Engineer: The target is a DUF1127 domain-containing protein from Marinobacter, possibly just one domain of it, and the binder is a nanobody.

Target sequence: MLGLKANQQTAKQASFSLVESYARRQHFRRMANTLLAEKDDILADLGYERQSIMVALNLPLRTDAVKYLEQHHRV

Starting nanobody: QVQLVESGGGSAQPGGSLRLSCAVSGSFSSLSNAGWFRQAPGKQRELVARIWSLSGSENYADSVKGRFTISRDNGWNTVYLQSNSLKPEDSAVYYCNVLLDDSPGGTAGLYWGQGTQVTVSS

The two are predicted to dock like this:
């Protein structure tokens, strides 16, 4: 999976600097806090799981937390 | 403050098409994603399609893949759902939803429209 860095860059069309990674994580934190303020039944209706949001908040800075959440929505 | 109004619903024949629109009015500065959801009588509301603002990624329910397409204008003032090859099981009230994330004292939160009825007859 480390060889998928090119796939990730293709999807975003940009190389990440440290500044960009930090800004993206701050954006994610705002989104996550908005979702975490909702009740579990509302989150489930939207296709989110609270546990997945909490896992994403703790991912390393270089890991795309938004992409993690995109891939871990309710089935 | 922020309001969502769906339009474009109505009746269709099987195999037909409808284009749903969601007008997003009011002041906001940052949006994380927008989506379409539907609820048929006696069923739970389900995700139909979602588009993520940062990545442009799209999620679709398996039941609509290849038939429905979510899109939006450049300013996220309107979100669309192009619904092709309609089936009777697509009949439901369709809701637009946006997740706003720019919030120091602002408009952050989840916003829902009032819904628009789609009815596909046999």
């Amino acid at each position: 999976m480390l060889g998928l860095k090119a796939n990730q860059q293709t999807a975003k069309q940009a190389s990440f600097s440290l500044v960009e990674s930090y800004a993206r994580r701050q954006h994610f934190r705002r989104m996550a806090n908005t979702l975490l303020a909702e009740k579990d039944d509302i989150l489930a209706d939207l296709g989110y799981e609270r546990q997945s949001i909490m896992v994403a908040l703790n991912l390393p800075l270089r890991t795309d937390a938004v992409k993690y959440l995109e891939q871990h929505h309710r089935v | 403050q922020v309001q969502l109004v769906e339009s474009g619903g109505g009746s269709a024949q099987p195999g037909g098409s409808l284009r749903l629109s969601c007008a997003v009015s009011g002041s906001f500065s940052s949006l994380s994603n927008a989506g379409w959801f539907r609820q048929a009588p006696g069923k739970q509301r389900e995700l139909v399609a979602r588009i993520w603002s940062l990545s442009g990624s799209e999620n679709y329910a398996d039941s609509v893949k290849g038939r429905f397409t979510i899109s939006r204008d450049n300013g996220w003032n309107t979100v669309y759902l192009q619904s092709n090859s309609l089936k009777p099981e697509d009949s439901a009230v369709y809701y637009c939803n946006v997740l706003l994330d720019d919030s120091p004292g602002g408009t952050a939160g989840l916003y829902w429209g009032q819904g628009t009825q789609v009815t596909v007859s046999s």

How does it sit?

Analyst: Every structure and binding outcome here is computed from modeled complexes, not measured. Numbering is sequential along each chain, with no antibody scheme. The binder's CDR3 lies along the target helix bearing H27, M31 and L35. CDR2 reaches a helix bearing V66 and E70, CDR1 meets M31 and Y48, and framework residues F37 and W112 cover the target's L46.

Engineer: Take N33F/L54G. In CDR1, N33 hydrogen-bonds to the target's Y48; in CDR2, L54 rests against its R24. Does the pair strengthen or weaken the modeled complex?

Analyst: It does neither, so the start remains our reference, the best design so far. F33 only grazes the target's M31, and G54 has no lasting contact. Either the old contacts matter little here or the swaps offset each other.

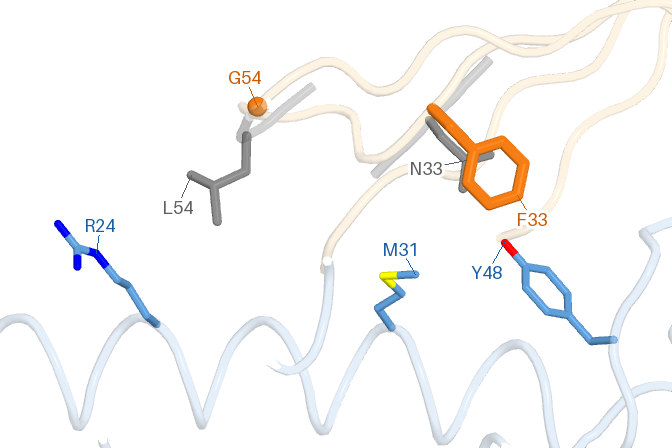
N33F/L54G near the target's R24, M31 and Y48, with old side chains gray, new ones orange and target residues blue. Each close-up shows one of several predicted models, with close polar atoms joined by dashes; the text follows the consensus of the predictions, so the two can differ.

Engineer: In S32V/D101T, CDR1's S32 touches the target's M31, while CDR3's D101 hydrogen-bonds to H27 and, through its backbone, R30. Is this variant a stronger or weaker predicted binder?

Analyst: Stronger, and it becomes the reference. The pose shifts: T101 sits against the target's M31, V32 brushes M31 and V66, and the binder's N59 gains a hydrogen bond to H73. Less polar side chains may suit the surface around that methionine, though neither swap can be credited alone.

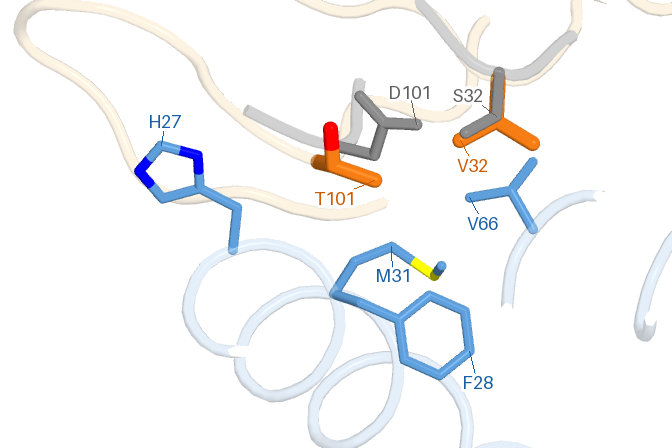
S32V/D101T near the target's H27, F28, M31 and V66, with the old binder laid onto the new pose.

Engineer: T101S removes a methyl group from the residue touching the target's M31. Rank it against the reference: which is predicted to bind more strongly?

Analyst: Neither; they look equivalent, and T101 stays. Serine leans on the target's H27 instead, suggesting that either small, neutral side chain fits.

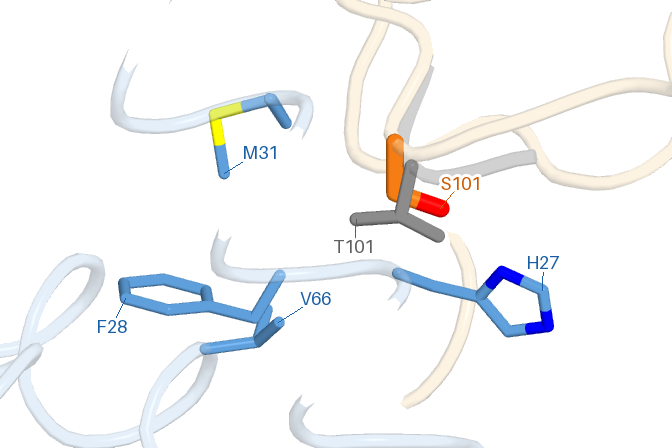
T101S beside the target's H27, F28, M31 and V66.

Engineer: Consider S55Y/S103P/L110T. CDR2's S55 hydrogen-bonds to the target's E70. In CDR3, S103 has no stable contact, and L110 lies against the target's L35, E38 and L46. Do we lose predicted affinity?

Analyst: Yes, it falls, so the reference stands. Y55 meets the target's K67 and E70, P103 skims H27, and T110 hardly reaches L35 and L46. Thinner cover over those leucines could cost something, but the swaps are confounded.

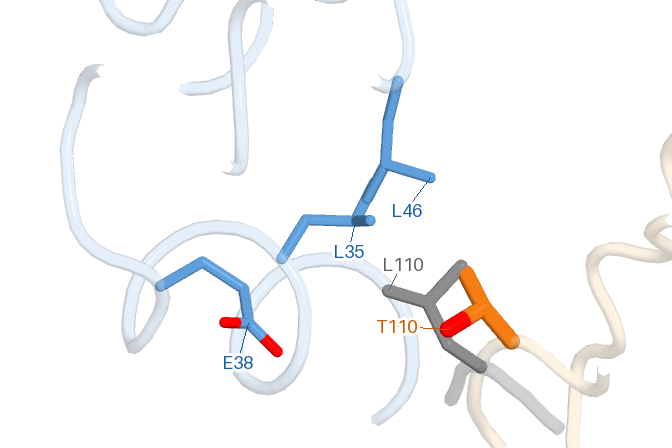
L110T beside the target's L35, E38 and L46.

Engineer: Does S55Y alone, replacing that hydrogen bond to the target's E70, strengthen or weaken the modeled complex?

Analyst: It weakens it greatly and is dropped. The ring lies against the target's K67 and E70, but in this loop that apparently fails to repay the lost bond. The contacts don't explain why it fares worse alone than in the triple.

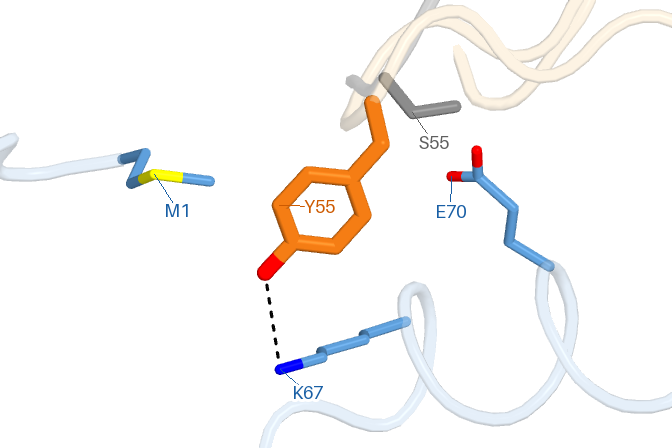
S55Y with the target's K67 and E70.

Engineer: In S30A/L54G/S55Y, CDR1's S30 has no steady contact, L54 now just brushes the target's D64, and S55 bonds to E70. Stronger or weaker, by prediction?

Analyst: Stronger, and all three swaps carry forward. The backbone of binder residues 54 through 57 now hydrogen-bonds to the target's E70, and Y55 lies along K67, E70 and Q71. A30 still makes no steady contact. Removing the leucine may let the loop settle around the glutamate with the tyrosine in place, although S30A's share is unknown.

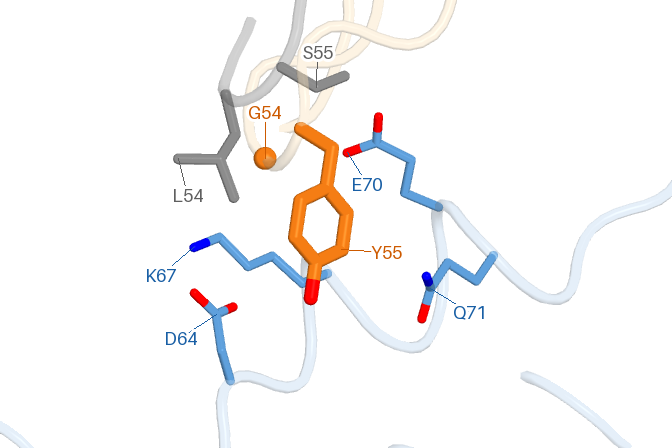
L54G and S55Y near the target's D64, K67, E70 and Q71.

Engineer: T101 now touches the target's H27 and M31. How does T101I rank against the reference in the predictions?

Analyst: The reference binds far more strongly and is kept. I101 scarcely reaches H27, and the pose shifts, taking the binder's F37 from the target's L46 toward D45. Isoleucine is probably too bulky here, or lacks a useful hydroxyl.

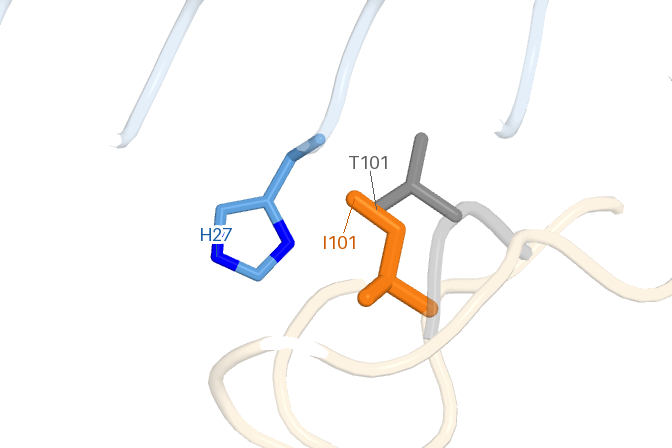
T101I near the target's H27, with the old binder laid onto the new pose.

Engineer: With S29E/N33F/T101E, we replace CDR1's S29, which grazes the target's H27; N33, bonded to Y48; and T101, against H27 and M31. Do we lose predicted affinity?

Analyst: Yes, heavily, and the variant is discarded. No reliable pose emerges, so there are no new contacts to read. N33F was tolerated in an earlier pairing, which casts some suspicion on the glutamates, but the background has changed too.

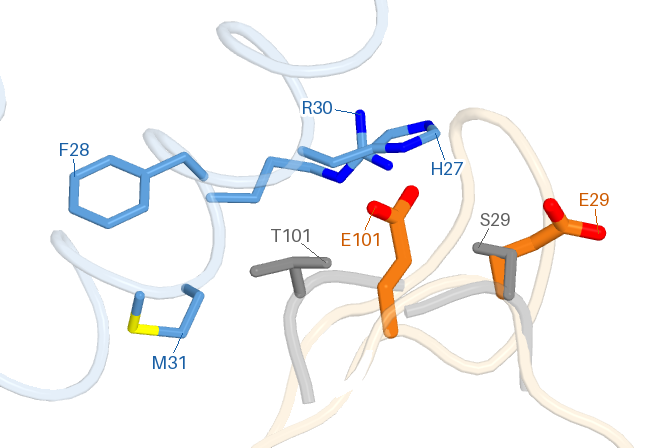
S29E and T101E near the target's H27, F28, R30 and M31, with the variant laid onto the earlier design's pose.

Engineer: G54 contacts the target through a backbone hydrogen bond to E70. Does G54K strengthen or weaken the modeled complex?

Analyst: It strengthens it, giving a new reference. K54 keeps that bond, forms a salt bridge with the target's D64 and lies across V66 and K67, although the binder's D102 loses its salt bridge to R30. So glycine itself isn't required. Lysine's flexible stem probably covers the valine while its charged tip reaches the aspartate.

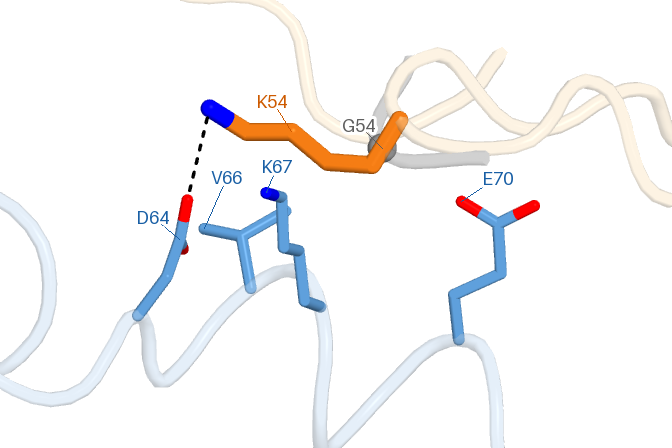
G54K among the target's D64, V66, K67 and E70.

Engineer: In Y55E/L99Y, Y55 lies along the target's K67, E70 and Q71, and CDR3's L99 nestles among M31, L35 and Y48. Is the variant predicted to be stronger or weaker?

Analyst: Much weaker, so neither swap is kept. The pose shifts and E55 loses steady contact, perhaps repelled by the target's E70. Y99 retains the leucine's partners and hydrogen-bonds to the backbone of M31, but this pair can't show which swap is responsible.

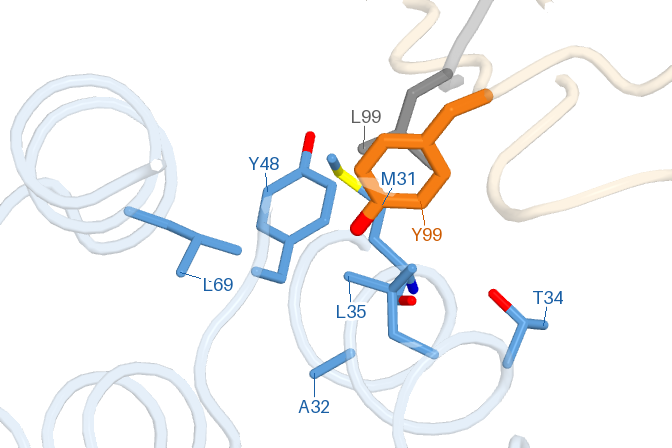
L99Y among the target's M31, T34, L35 and Y48.

Engineer: Then rank L99Y alone, at that same M31, L35 and Y48 patch on the target. Which binds more strongly in the model?

Analyst: The reference, by a wide margin, so L99 stays. Y99 moves to the target's T34, L35 and L46 and hydrogen-bonds to E38. The binder shifts, and its F37 leaves L46. Both Y99 variants change pose, suggesting that the ring is too large for the leucine's place.

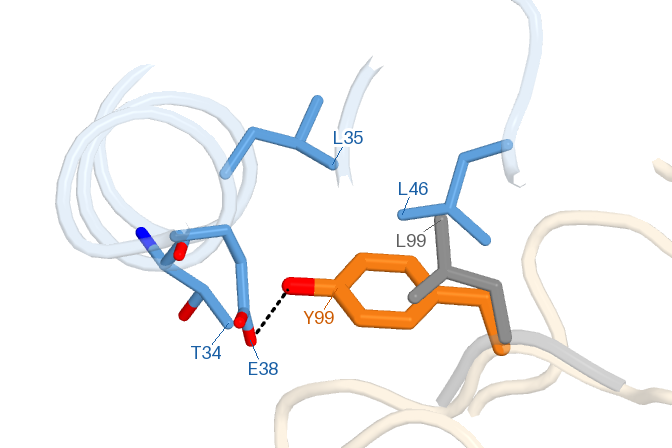
L99Y near the target's T34, L35, E38 and L46, with the old binder laid onto the new pose.

Engineer: Y55S/D102N replaces the ring along the target's K67, E70 and Q71, plus a CDR3 aspartate touching H27. Do we lose predicted affinity?

Analyst: Yes, a great deal, and the reference holds. N102 still touches the target's H27 and S55 hydrogen-bonds to E70, but the binder's K54 comes away from V66 and K67. Tyrosine may brace this version of the loop, though the lost charge at 102 could also matter.

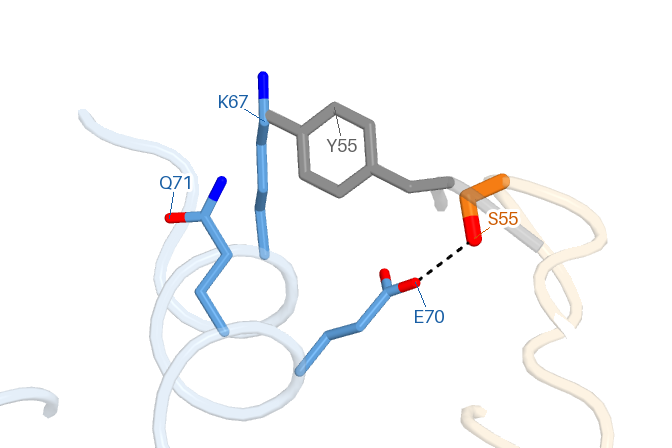
Y55S beside the target's K67, E70 and Q71.

Engineer: In CDR3, A108 rests on the target's R30 and M31, and G109 lightly touches M31 and T34. Does A108F/G109E strengthen or weaken the modeled complex?

Analyst: It weakens it sharply and is set aside. F108 spreads over the target's H27, R30, M31 and T34, while E109 only skims T34. Meanwhile, the binder's K54 loses its backbone bond to E70. Added bulk in CDR3 may disturb CDR2's seating, outweighing the local gains.

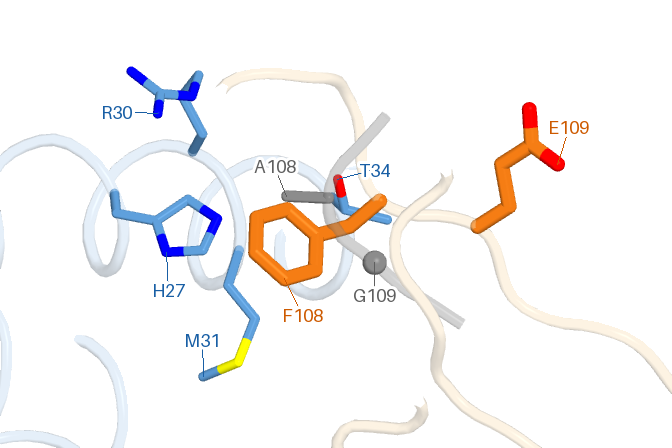
A108F/G109E against the target's H27, R30, M31 and T34.

Engineer: N33S shortens the side chain that hydrogen-bonds to the target's Y48. Is it a stronger or weaker predicted binder?

Analyst: Far weaker, so N33 stays. The model finds no dependable pose. Serine may be too short to reach Y48, but phenylalanine was tolerated in an early variant without that bond, so filling the space could matter as well.

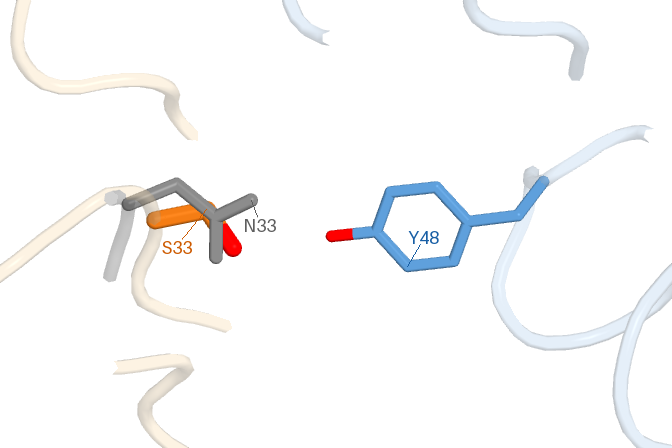
N33S near the target's Y48.

Engineer: Rank K54G/Y55S/T101D. K54 pairs with the target's D64, Y55 lies along K67, E70 and Q71, and T101 touches H27, F28 and M31. Which design do the predictions favor?

Analyst: The reference, by far, and it stays. G54 has no lasting contact, S55 hydrogen-bonds to the target's E70, and D101 keeps only H27. The binder's G56 also loses its backbone bond to E70. Both loops give up contacts, so the loss is probably shared.

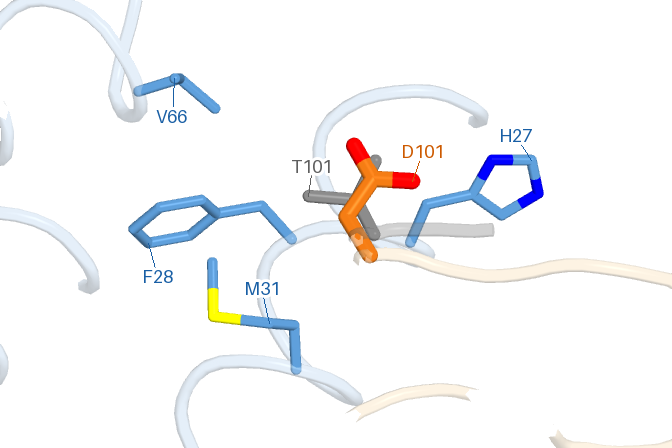
T101D beside the target's H27, F28, M31 and V66.

Engineer: T101D/D102N moves the negative charge back by one position. T101 touches the target's H27, F28 and M31, and D102 touches H27. Do we lose predicted affinity?

Analyst: Yes, substantially, so the reference is unchanged. D101 merely brushes the target's H27 and M31, and N102 grazes R30. A carboxylate probably suits the F28 and M31 surface poorly, though D102N is never tested alone.

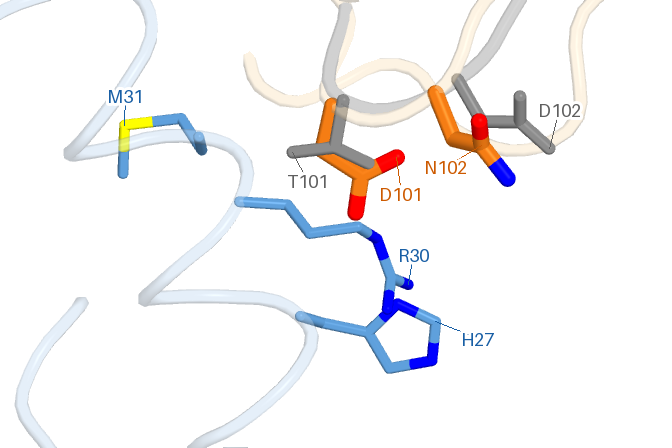
T101D/D102N near the target's H27, R30 and M31, with the old binder laid onto the new pose.

Engineer: Which design comes out best overall?

Analyst: The one carrying S30A/S32V/L54K/S55Y/D101T. It is predicted to bind far more strongly than the start, with a confidently modeled interface.

Final nanobody: QVQLVESGGGSAQPGGSLRLSCAVSGSFSALVNAGWFRQAPGKQRELVARIWSKYGSENYADSVKGRFTISRDNGWNTVYLQSNSLKPEDSAVYYCNVLLTDSPGGTAGLYWGQGTQVTVSS

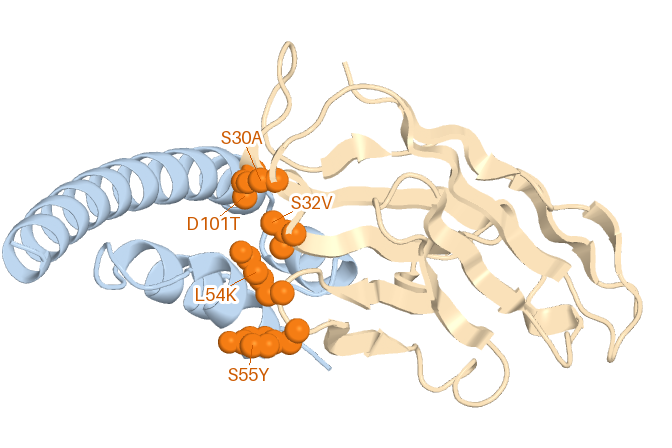
The whole final complex, with the target pale blue, the binder pale orange and side chains that differ from the start as orange spheres.

Engineer: What does this target want from a binder?

Analyst: The predictions favor a CDR2 whose backbone hydrogen-bonds to the target's E70, with lysine at 54 reaching D64 and tyrosine at 55 lying along K67 and Q71. That tyrosine depends on context, faring badly beside L54.

In CDR3, they favor a small, neutral threonine or serine at 101 and leucine at 99, against the target's M31, L35 and Y48. The best design also keeps N33 bonded to the target's Y48, V32 against V66, and F37, L110 and W112 over L46.

They disfavor tyrosine at 99, isoleucine at 101 and serine at 33. On evidence from combined swaps only, they also argue against acidic residues at 55 or 101, a shorter side chain at 110 and extra bulk at 108 and 109.